# Nanobody edits against a type-4 uracil-DNA glycosylase

Target, a bacterial type-4 uracil-DNA glycosylase: MIDLSNKVSTCHKCPLAKMRRHVVFGEGDVNSDILLIGEAPGFHEDQRGKPFVGEAGQLLDKILAAINLNRKNLYITNVLKCRPPKNRDPEPYERAACFPILQKQIEIIKPKYILVLGRIAAHVLLNTSRPLSNLRNRVYRKYGALMVITYHPAALLRNANLKRDTWEDVQVFQKCFSGTYNGDVIDLDNL

Starting nanobody (both chains numbered sequentially): DVQLVESGGGSVQAGGSLRLSCAASGRTVDFYHMAWFRQAPGKEREFVVAINLRDGSTSYADSVKGRFTISVDNAKDTVYLQMNSLKPEDTAVYYCAASVRDRRLRYFHLYWGLGTQVTVSS

Predicted starting complex, target first:
């Protein structure tokens, strides 16, 4: 992981390298069974070189605490490691250029449980264009892990109506890593 | 469906030039970006260049800046990659990619070509 982080710290694989202040590679316990995947760095993440350190990150910490998780005991990253200008959605070719880094992180961590935060992350990981409302409220198997998809914390800051659905999704995620989930699993590894 | 077809690959000596083409086939769609990626043996696919078809702005990887030029035809359904001052490090399969904006679903699809081999010998 350290070697990959060092190589990525000077990455120029897409045009965002000229626009970012810092690479936001990821943070946490490389040996964790739990991996969180967001979309892209925002303003505060770009300034500090760390994922989820702004208002959305503070809300994420509260959500994690409510399901008995601490960010020190899991790994957090994004699909994109570089901030898009003005926090715009990443372009498809920017996602494609950066995705191999995330694939390597997944191979190194070998997580058992993945929580996917937001539409962009879900689209990249599932290779789909379906709305996030059609992708949540499910448990998937991909990369040998149980995967749950929910709204990004930044969306919750803008629309409190999403909080109930997000809470339901993270409770399902808690059942997964606690070993008490007994519902259906959509197996994407054996398609 | 949209299908992208690359052509113009081949073998050339270091310092030489090649011009790649990428033509869209199938139904006509309103492309938003077109891009080139490449994948060398044993390496991951990497970004080379993109063009925004709406405003003509371009973005180049540092490794090719000043040597490679992207352009499009007037119909915006064929993209070209002029590759000058080629180096052995440019040896790869080159892939064309295009994004289509689906305004009803407010997201973008990225379509890929099958790739064309470029080999640069010392």
């Amino acid at each position: 992981m350290i070697d990959l982080s060092n190589k990525v710290s000077t990455c120029h694989k897409c045009p965002l390298a000229k626009m970012r202040r810092h690479v936001v590679f990821g943070e946490g316990d490389v040996n964790s069974d739990i991996l969180l995947i967001g979309e892209a760095p925002g303003f505060h993440e770009d300034q500090r070189g760390k994922p989820f350190v702004g208002e959305a990150g503070q809300l994420l910490d509260k959500i994690l605490a409510a399901i008995n998780l601490n960010r020190k005991n899991l790994y957090i990253t994004n699909v994109l490691k570089c901030r898009p200008p003005k926090n715009r959605d990443p372009e498809p070719y920017e996602r494609a250029a950066c995705f191999p880094i995330l694939q390597k992180q997944i191979e190194i961590i070998k997580p058992k449980y993945i929580l996917v935060l937001g539409r962009i992350a879900a689209h990249v990981l599932l290779n789909t264009s379906r709305p996030l409302s059609n992708l949540r409220n499910r448990v998937y198997r991909k990369y040998g892990a149980l995967m749950v998809i929910t709204y990004h914390p930044a969306a919750l800051l803008r629309n409190a109506n999403l909080k109930r659905d997000t809470w339901e999704d993270v409770q399902v995620f808690q059942k997964c890593f606690s070993g008490t989930y007994n519902g259906d699993v959509i197996d994407l590894d054996n398609l | 469906d949209v299908q992208l077809v690359e052509s113009g690959g081949g073998s050339v000596q270091a310092g030489g030039s090649l011009r790649l083409s990428c033509a869209a086939s199938g139904r006509t769609v309103d492309f938003y970006h077109m891009a080139w990626f490449r994948q060398a043996p044993g390496k991951e696919r990497e970004f080379v260049v993109a063009i925004n078809l709406r405003d003509g702005s371009t973005s180049y990887a540092d490794s090719v800046k000043g040597r490679f030029t992207i352009s499009v035809d007037n119909a915006k359904d064929t993209v070209y990659l002029q590759m000058n001052s080629l180096k052995p490090e440019d040896t790869a399969v080159y892939y064309c990619a295009a994004s289509v904006r689906d305004r009803r679903l407010r997201y973008f699809h990225l379509y890929w070509g099958l790739g064309t081999q470029v080999t640069v010998s010392s």

No binder here has been made or tested; all structures and binding effects are predictions.

## CDR3 and the neighbouring loops

Mutant 1. The starting binder has no reliable pose, so its CDR3 residue Y107 has no assignable partners. Is Y107->D likely to harm binding?

Result: No, it is predicted to help, and it becomes the baseline. D107 forms salt bridges with target R95 and R119 and a hydrogen bond with H123. An acid probably suits these basic surroundings.

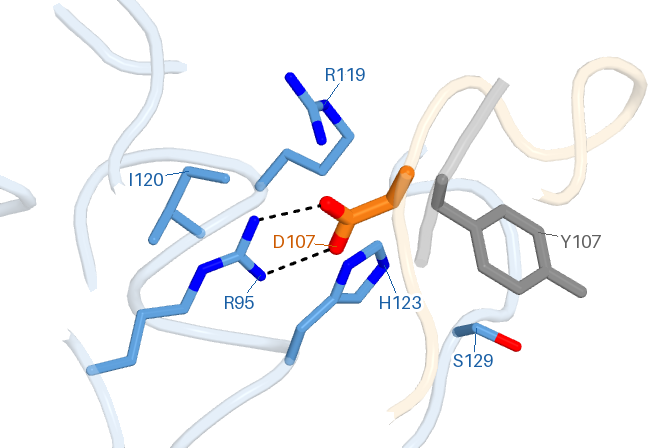
Y107->D near target R95, R119 and H123, with the old side chain gray, the new one orange and target residues blue. Each close-up shows one of several predicted models, with close polar atoms joined by dashes; the text counts only contacts that most of the models share.

Mutant 2. Binder H33 (CDR1) rests against target E91 and Y93, S59 (CDR2) against P15, and L110 (CDR3) against P92. Should H33->Y, S59->K and L110->W together count as a gain-of-binding mutant?

Result: Yes, the predicted gain is large, and all three edits enter the baseline. Y33 hydrogen-bonds to target E91 and touches P92, while K59 lies against P15 and Y93. W110 covers P92 and A96, its backbone bonding to N127. The pose shifts, bringing binder D107 to target T128 and pairing the backbones of binder F47 and target K13. Larger side chains may fill the interface better, but this mutant cannot apportion the credit.

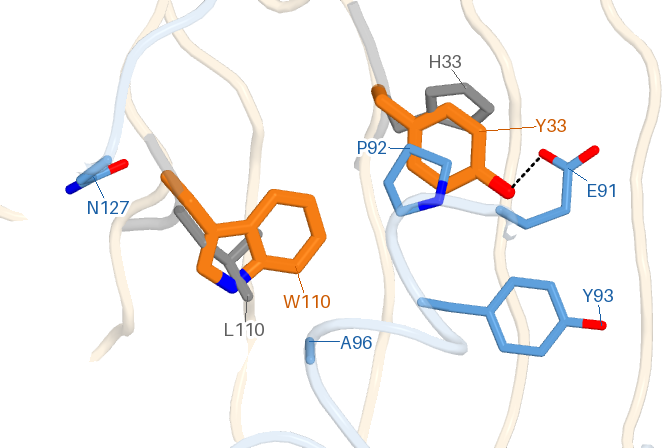
L110->W and H33->Y near target E91, P92, A96 and N127, with the old binder laid onto the new pose.

Mutant 3. Binder F108, in CDR3, touches target S129 and hydrogen-bonds to it through the backbone. What does F108->I do to binding?

Result: Predicted binding strengthens, and I108 joins the baseline. The backbone bond stays and the packing goes, so the contacts do not explain the gain. A smaller side chain may let the loop settle more easily.

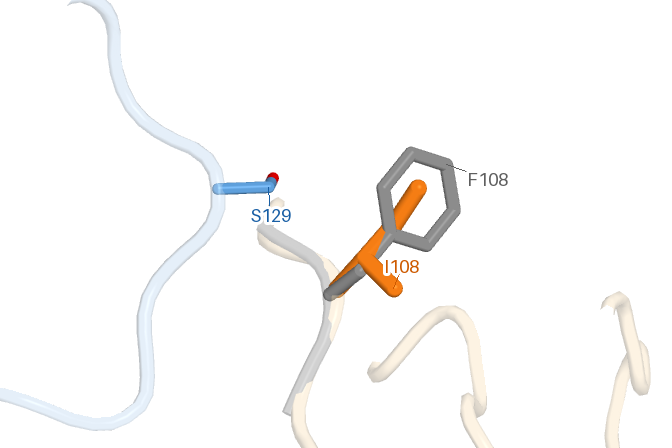
F108->I beside target S129.

## Around target P92 and the N127–R130 loop

Mutant 4. Binder Y33 hydrogen-bonds to target E91 and now touches both P92 and Y93. Can I order Y33->F without worrying about losing binding?

Result: No, binding is expected to drop, so Y33 stays. F33 keeps only the P92 contact. The edit removes just a hydroxyl, which suggests that the bond to E91 matters and helps position the ring.

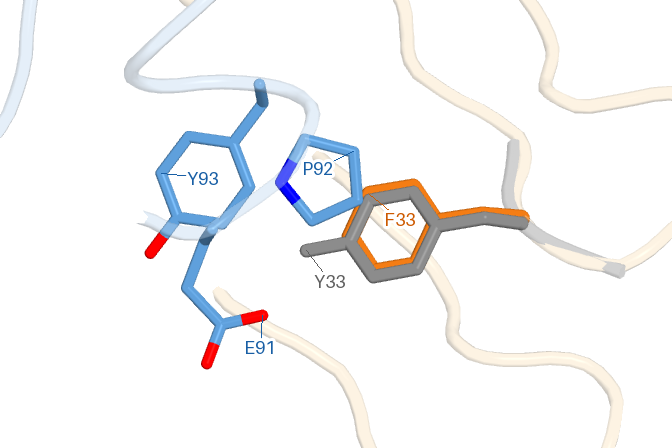
Y33->F near target E91, P92 and Y93.

Mutant 5. Binder W110 spans target P92 and A96, with a backbone bond to N127. How does W110->L affect the thermodynamic favourability of binding?

Result: It goes down in the model, and W110 is kept. Leucine preserves the backbone bond but reaches neither P92 nor A96. This isolated reversal suggests that tryptophan's broad ring contributed to the gain in mutant 2.

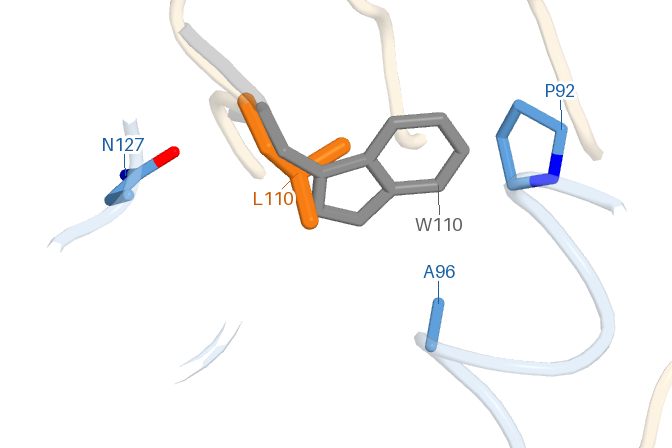
W110->L near target P92, A96 and N127.

Mutant 6. In CDR3, binder S99 grazes target P92, and I108 bonds to S129 through its backbone. D107 now hydrogen-bonds to T128 and S129 and forms a salt bridge with R130. Which binds more tightly, the baseline or a mutant with S99->A, D107->E and I108->T?

Result: The baseline, by prediction. A99 has no lasting contact, and T108 keeps the backbone bond. E107 holds T128 and R130 but loses S129, and binder L105 loses its backbone bond to R130. The longer acid may fit less well, though the edits cannot be separated.

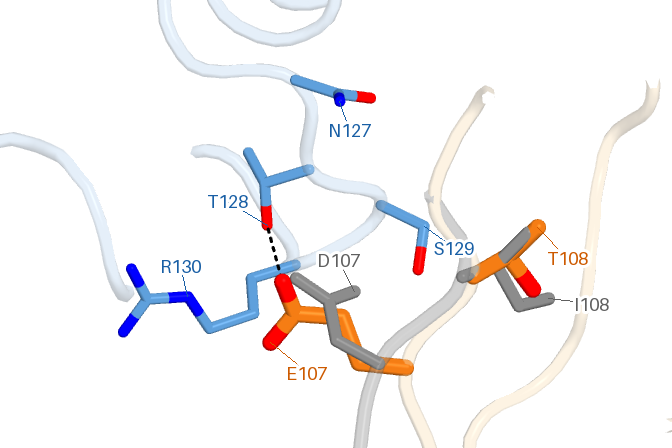
D107->E and I108->T along target N127–R130.

Mutant 7. The ring of binder W110 lies on target P92 and A96. Is W110->Y likely to be harmful?

Result: Yes, it likely weakens predicted binding, and the baseline stands. Y110 retains A96 and the backbone bond to N127 but misses P92, while binder Y33 slips off target Y93. Both tyrosine and leucine appear too small to span this patch.

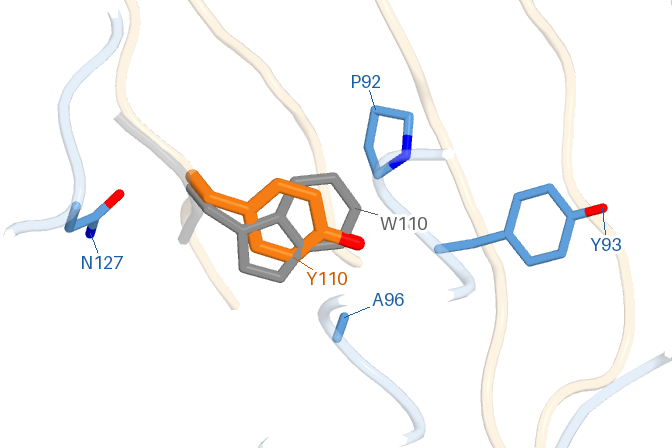
W110->Y near target P92, Y93, A96 and N127.

Mutant 8. Binder K59 touches target P15 and Y93, and D107 engages T128, S129 and R130. H109, in CDR3, rests on N127 and hydrogen-bonds to its backbone. Do K59->S, D107->E and H109->L make a gain-of-binding mutant?

Result: No, the computed loss is large, and none is kept. S59 loses P15, and L109 trades N127 for packing on T128. E107 keeps the salt bridge but bonds to S129 only at its backbone. Binder L105 again loses R130, and binder K65 approaches the like-charged target K18. Several small setbacks may add up.

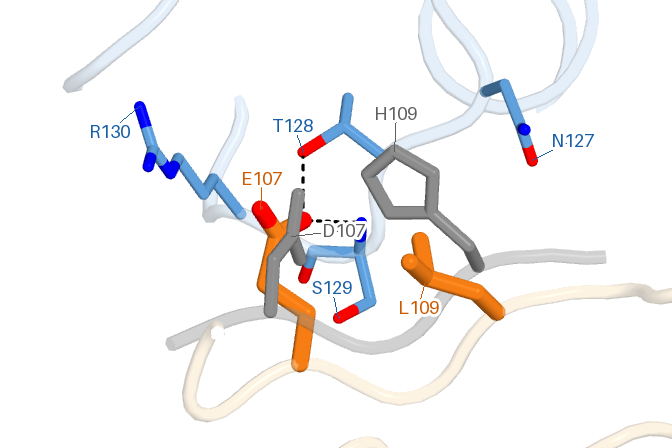
D107->E and H109->L along target N127–R130.

Mutant 9. Binder L105, in CDR3, makes a backbone hydrogen bond to target R130. What consequence does L105->F have for binding?

Result: Essentially none is predicted, and L105 stays. F105 has no persistent target contact. Binder I108 gains packing on S129, while H109 loses its packing on N127. The bond at 105 seems dispensable, so its loss alone is unlikely to explain mutants 6 and 8.

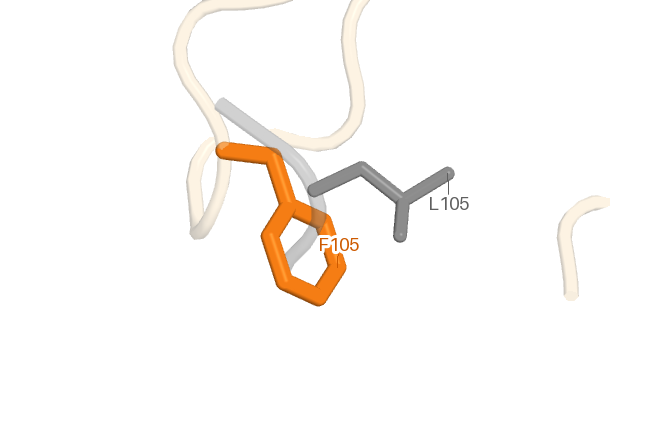
L105->F, with no target residue close enough to be drawn.

Mutant 10. Binder Y33 bonds to target E91 and lies against P92 and Y93. Can I order Y33->R without risking binding?

Result: No, predicted binding falls sharply, and the baseline is unchanged. The model finds no dependable pose. Although arginine could in principle pair with E91, this site seems to need a ring and a hydroxyl together.

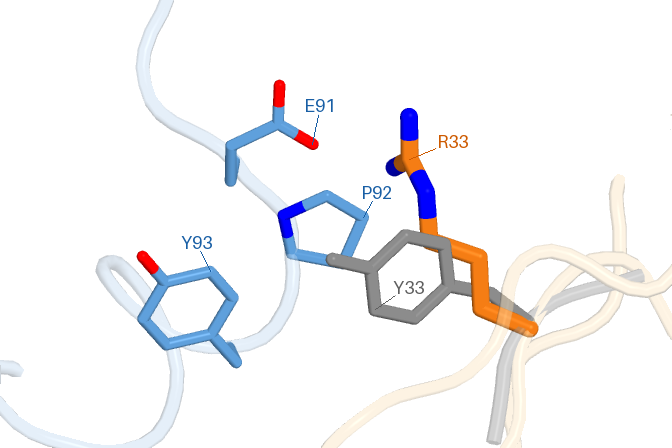
Y33->R near target E91, P92 and Y93, with the mutant laid onto the baseline pose.

## CDR3 and the residues facing target Y93

Mutant 11. Binder L105 bonds to target R130, D107 engages T128 through R130, and W110 covers P92 and A96. How is the favourability of binding affected by L105->E, D107->S and W110->I?

Result: It drops steeply in the prediction, and the edits are discarded. No pose is trustworthy enough to read contacts from. Removing both the acid at 107 and the large ring at 110 is a plausible cause, but no edit is isolated.

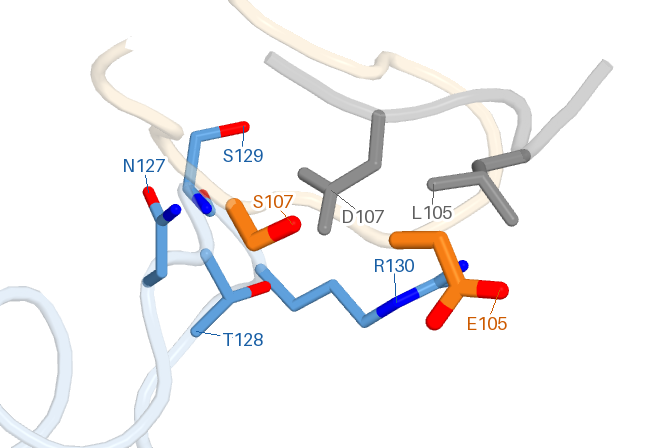
D107->S and L105->E near target N127–R130, with the mutant laid onto the baseline pose.

Mutant 12. Binder D107 hydrogen-bonds to target T128 and S129 and pairs with the charge of R130. Which binds more tightly, D107->L or the baseline?

Result: The baseline, by a wide predicted margin. The mutant has no convincing placement on the target. Leucine resembles aspartate in shape but offers neither charge nor side-chain hydrogen bonds, so polar chemistry is probably what this position supplies.

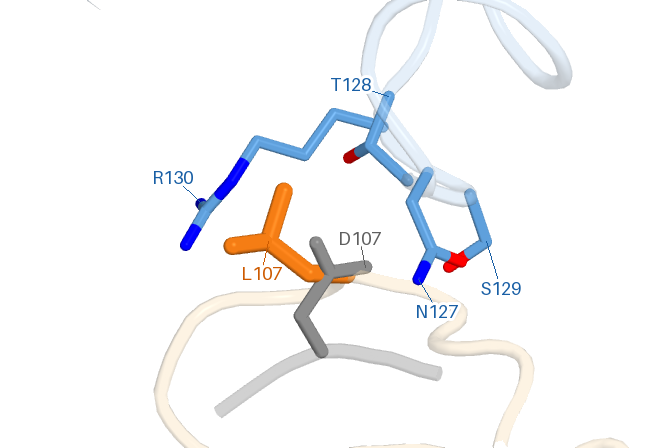
D107->L near target N127–R130, with the mutant laid onto the baseline pose.

Mutant 13. Binder A50, in CDR2, touches target Y93, while L105 and D107 hold the loop around R130. Are A50->G, L105->I and D107->Y likely to harm binding?

Result: Yes, severely in the model, and the baseline stays. The pose becomes uncertain, as in the starting binder, which also has Y107. Losing the acid could be enough, so the other edits cannot be judged.

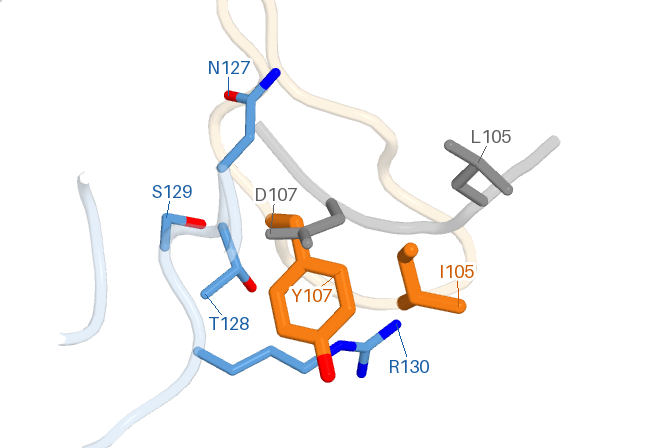
D107->Y and L105->I near target N127–R130, with the mutant laid onto the baseline pose.

Mutant 14. In CDR3, binder S99 and R106 only brush target P92 and R130 respectively, and I108 has its backbone bond to S129. Should S99->M, R106->D and I108->N be considered a gain-of-binding mutant?

Result: No, predicted binding is about level, and the edits are not adopted. M99 packs against P92, N108 adds packing and a side-chain bond to S129, and D106 makes no stable contact. Binder H109 loses its bond to N127. These positions may be tolerant, or gains and losses may cancel.

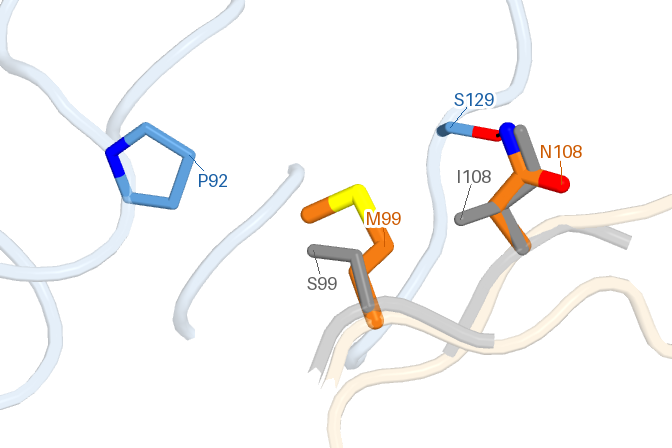
I108->N and S99->M near target S129 and P92.

Mutant 15. Binder I108 meets target S129 through its backbone. What effect does I108->V have on binding?

Result: Computed binding is much the same, so I108 remains. V108 keeps the bond and also touches S129. Every residue tried here retains that backbone bond, and the two branched, nonpolar side chains appear interchangeable.

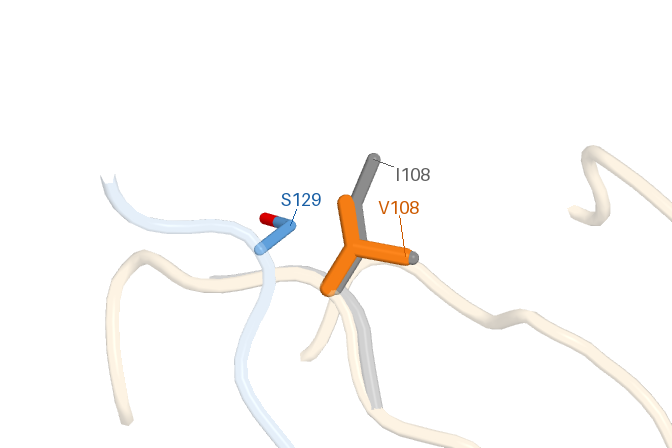
I108->V beside target S129.

## What this target wants

The best design is mutant 3, carrying H33->Y, S59->K, Y107->D, F108->I and L110->W. It has a confidently modelled interface and is predicted to bind far better than the start.

Its sequence: DVQLVESGGGSVQAGGSLRLSCAASGRTVDFYYMAWFRQAPGKEREFVVAINLRDGSTKYADSVKGRFTISVDNAKDTVYLQMNSLKPEDTAVYYCAASVRDRRLRDIHWYWGLGTQVTVSS

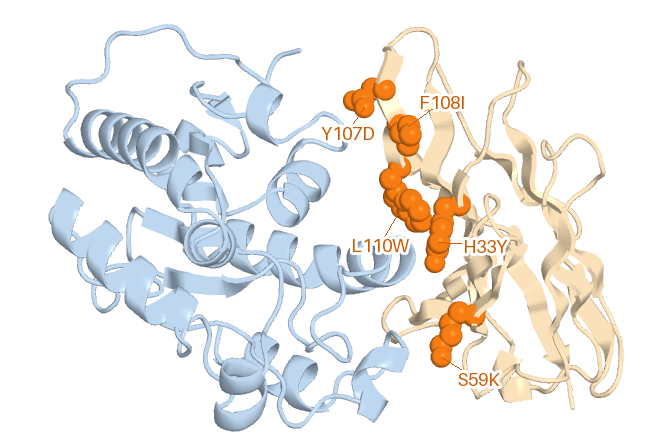
The whole final complex, with the target pale blue, the binder pale orange and side chains that differ from the start as orange spheres.

The predictions favor three main anchors on the binder. Position 107 wants an acid facing target T128, S129 and R130, preferably aspartate, although glutamate appears only alongside other edits. Position 33 wants tyrosine, with its hydroxyl on target E91 and its ring on P92 and Y93. Position 110 wants tryptophan, broad enough to cover target P92 and A96.

In support, binder K59 lies on target P15 and Y93, and H109 meets N127, though neither is edited alone. The unedited framework adds F37, F47 and W112 against target P15, Y93 and A96, and a salt bridge from D62 to target K18. Binder position 108 does better with isoleucine or valine than with phenylalanine, and 105 accepts leucine or phenylalanine.

The predictions argue against an uncharged residue at 107, phenylalanine or arginine at 33, and a smaller side chain at 110.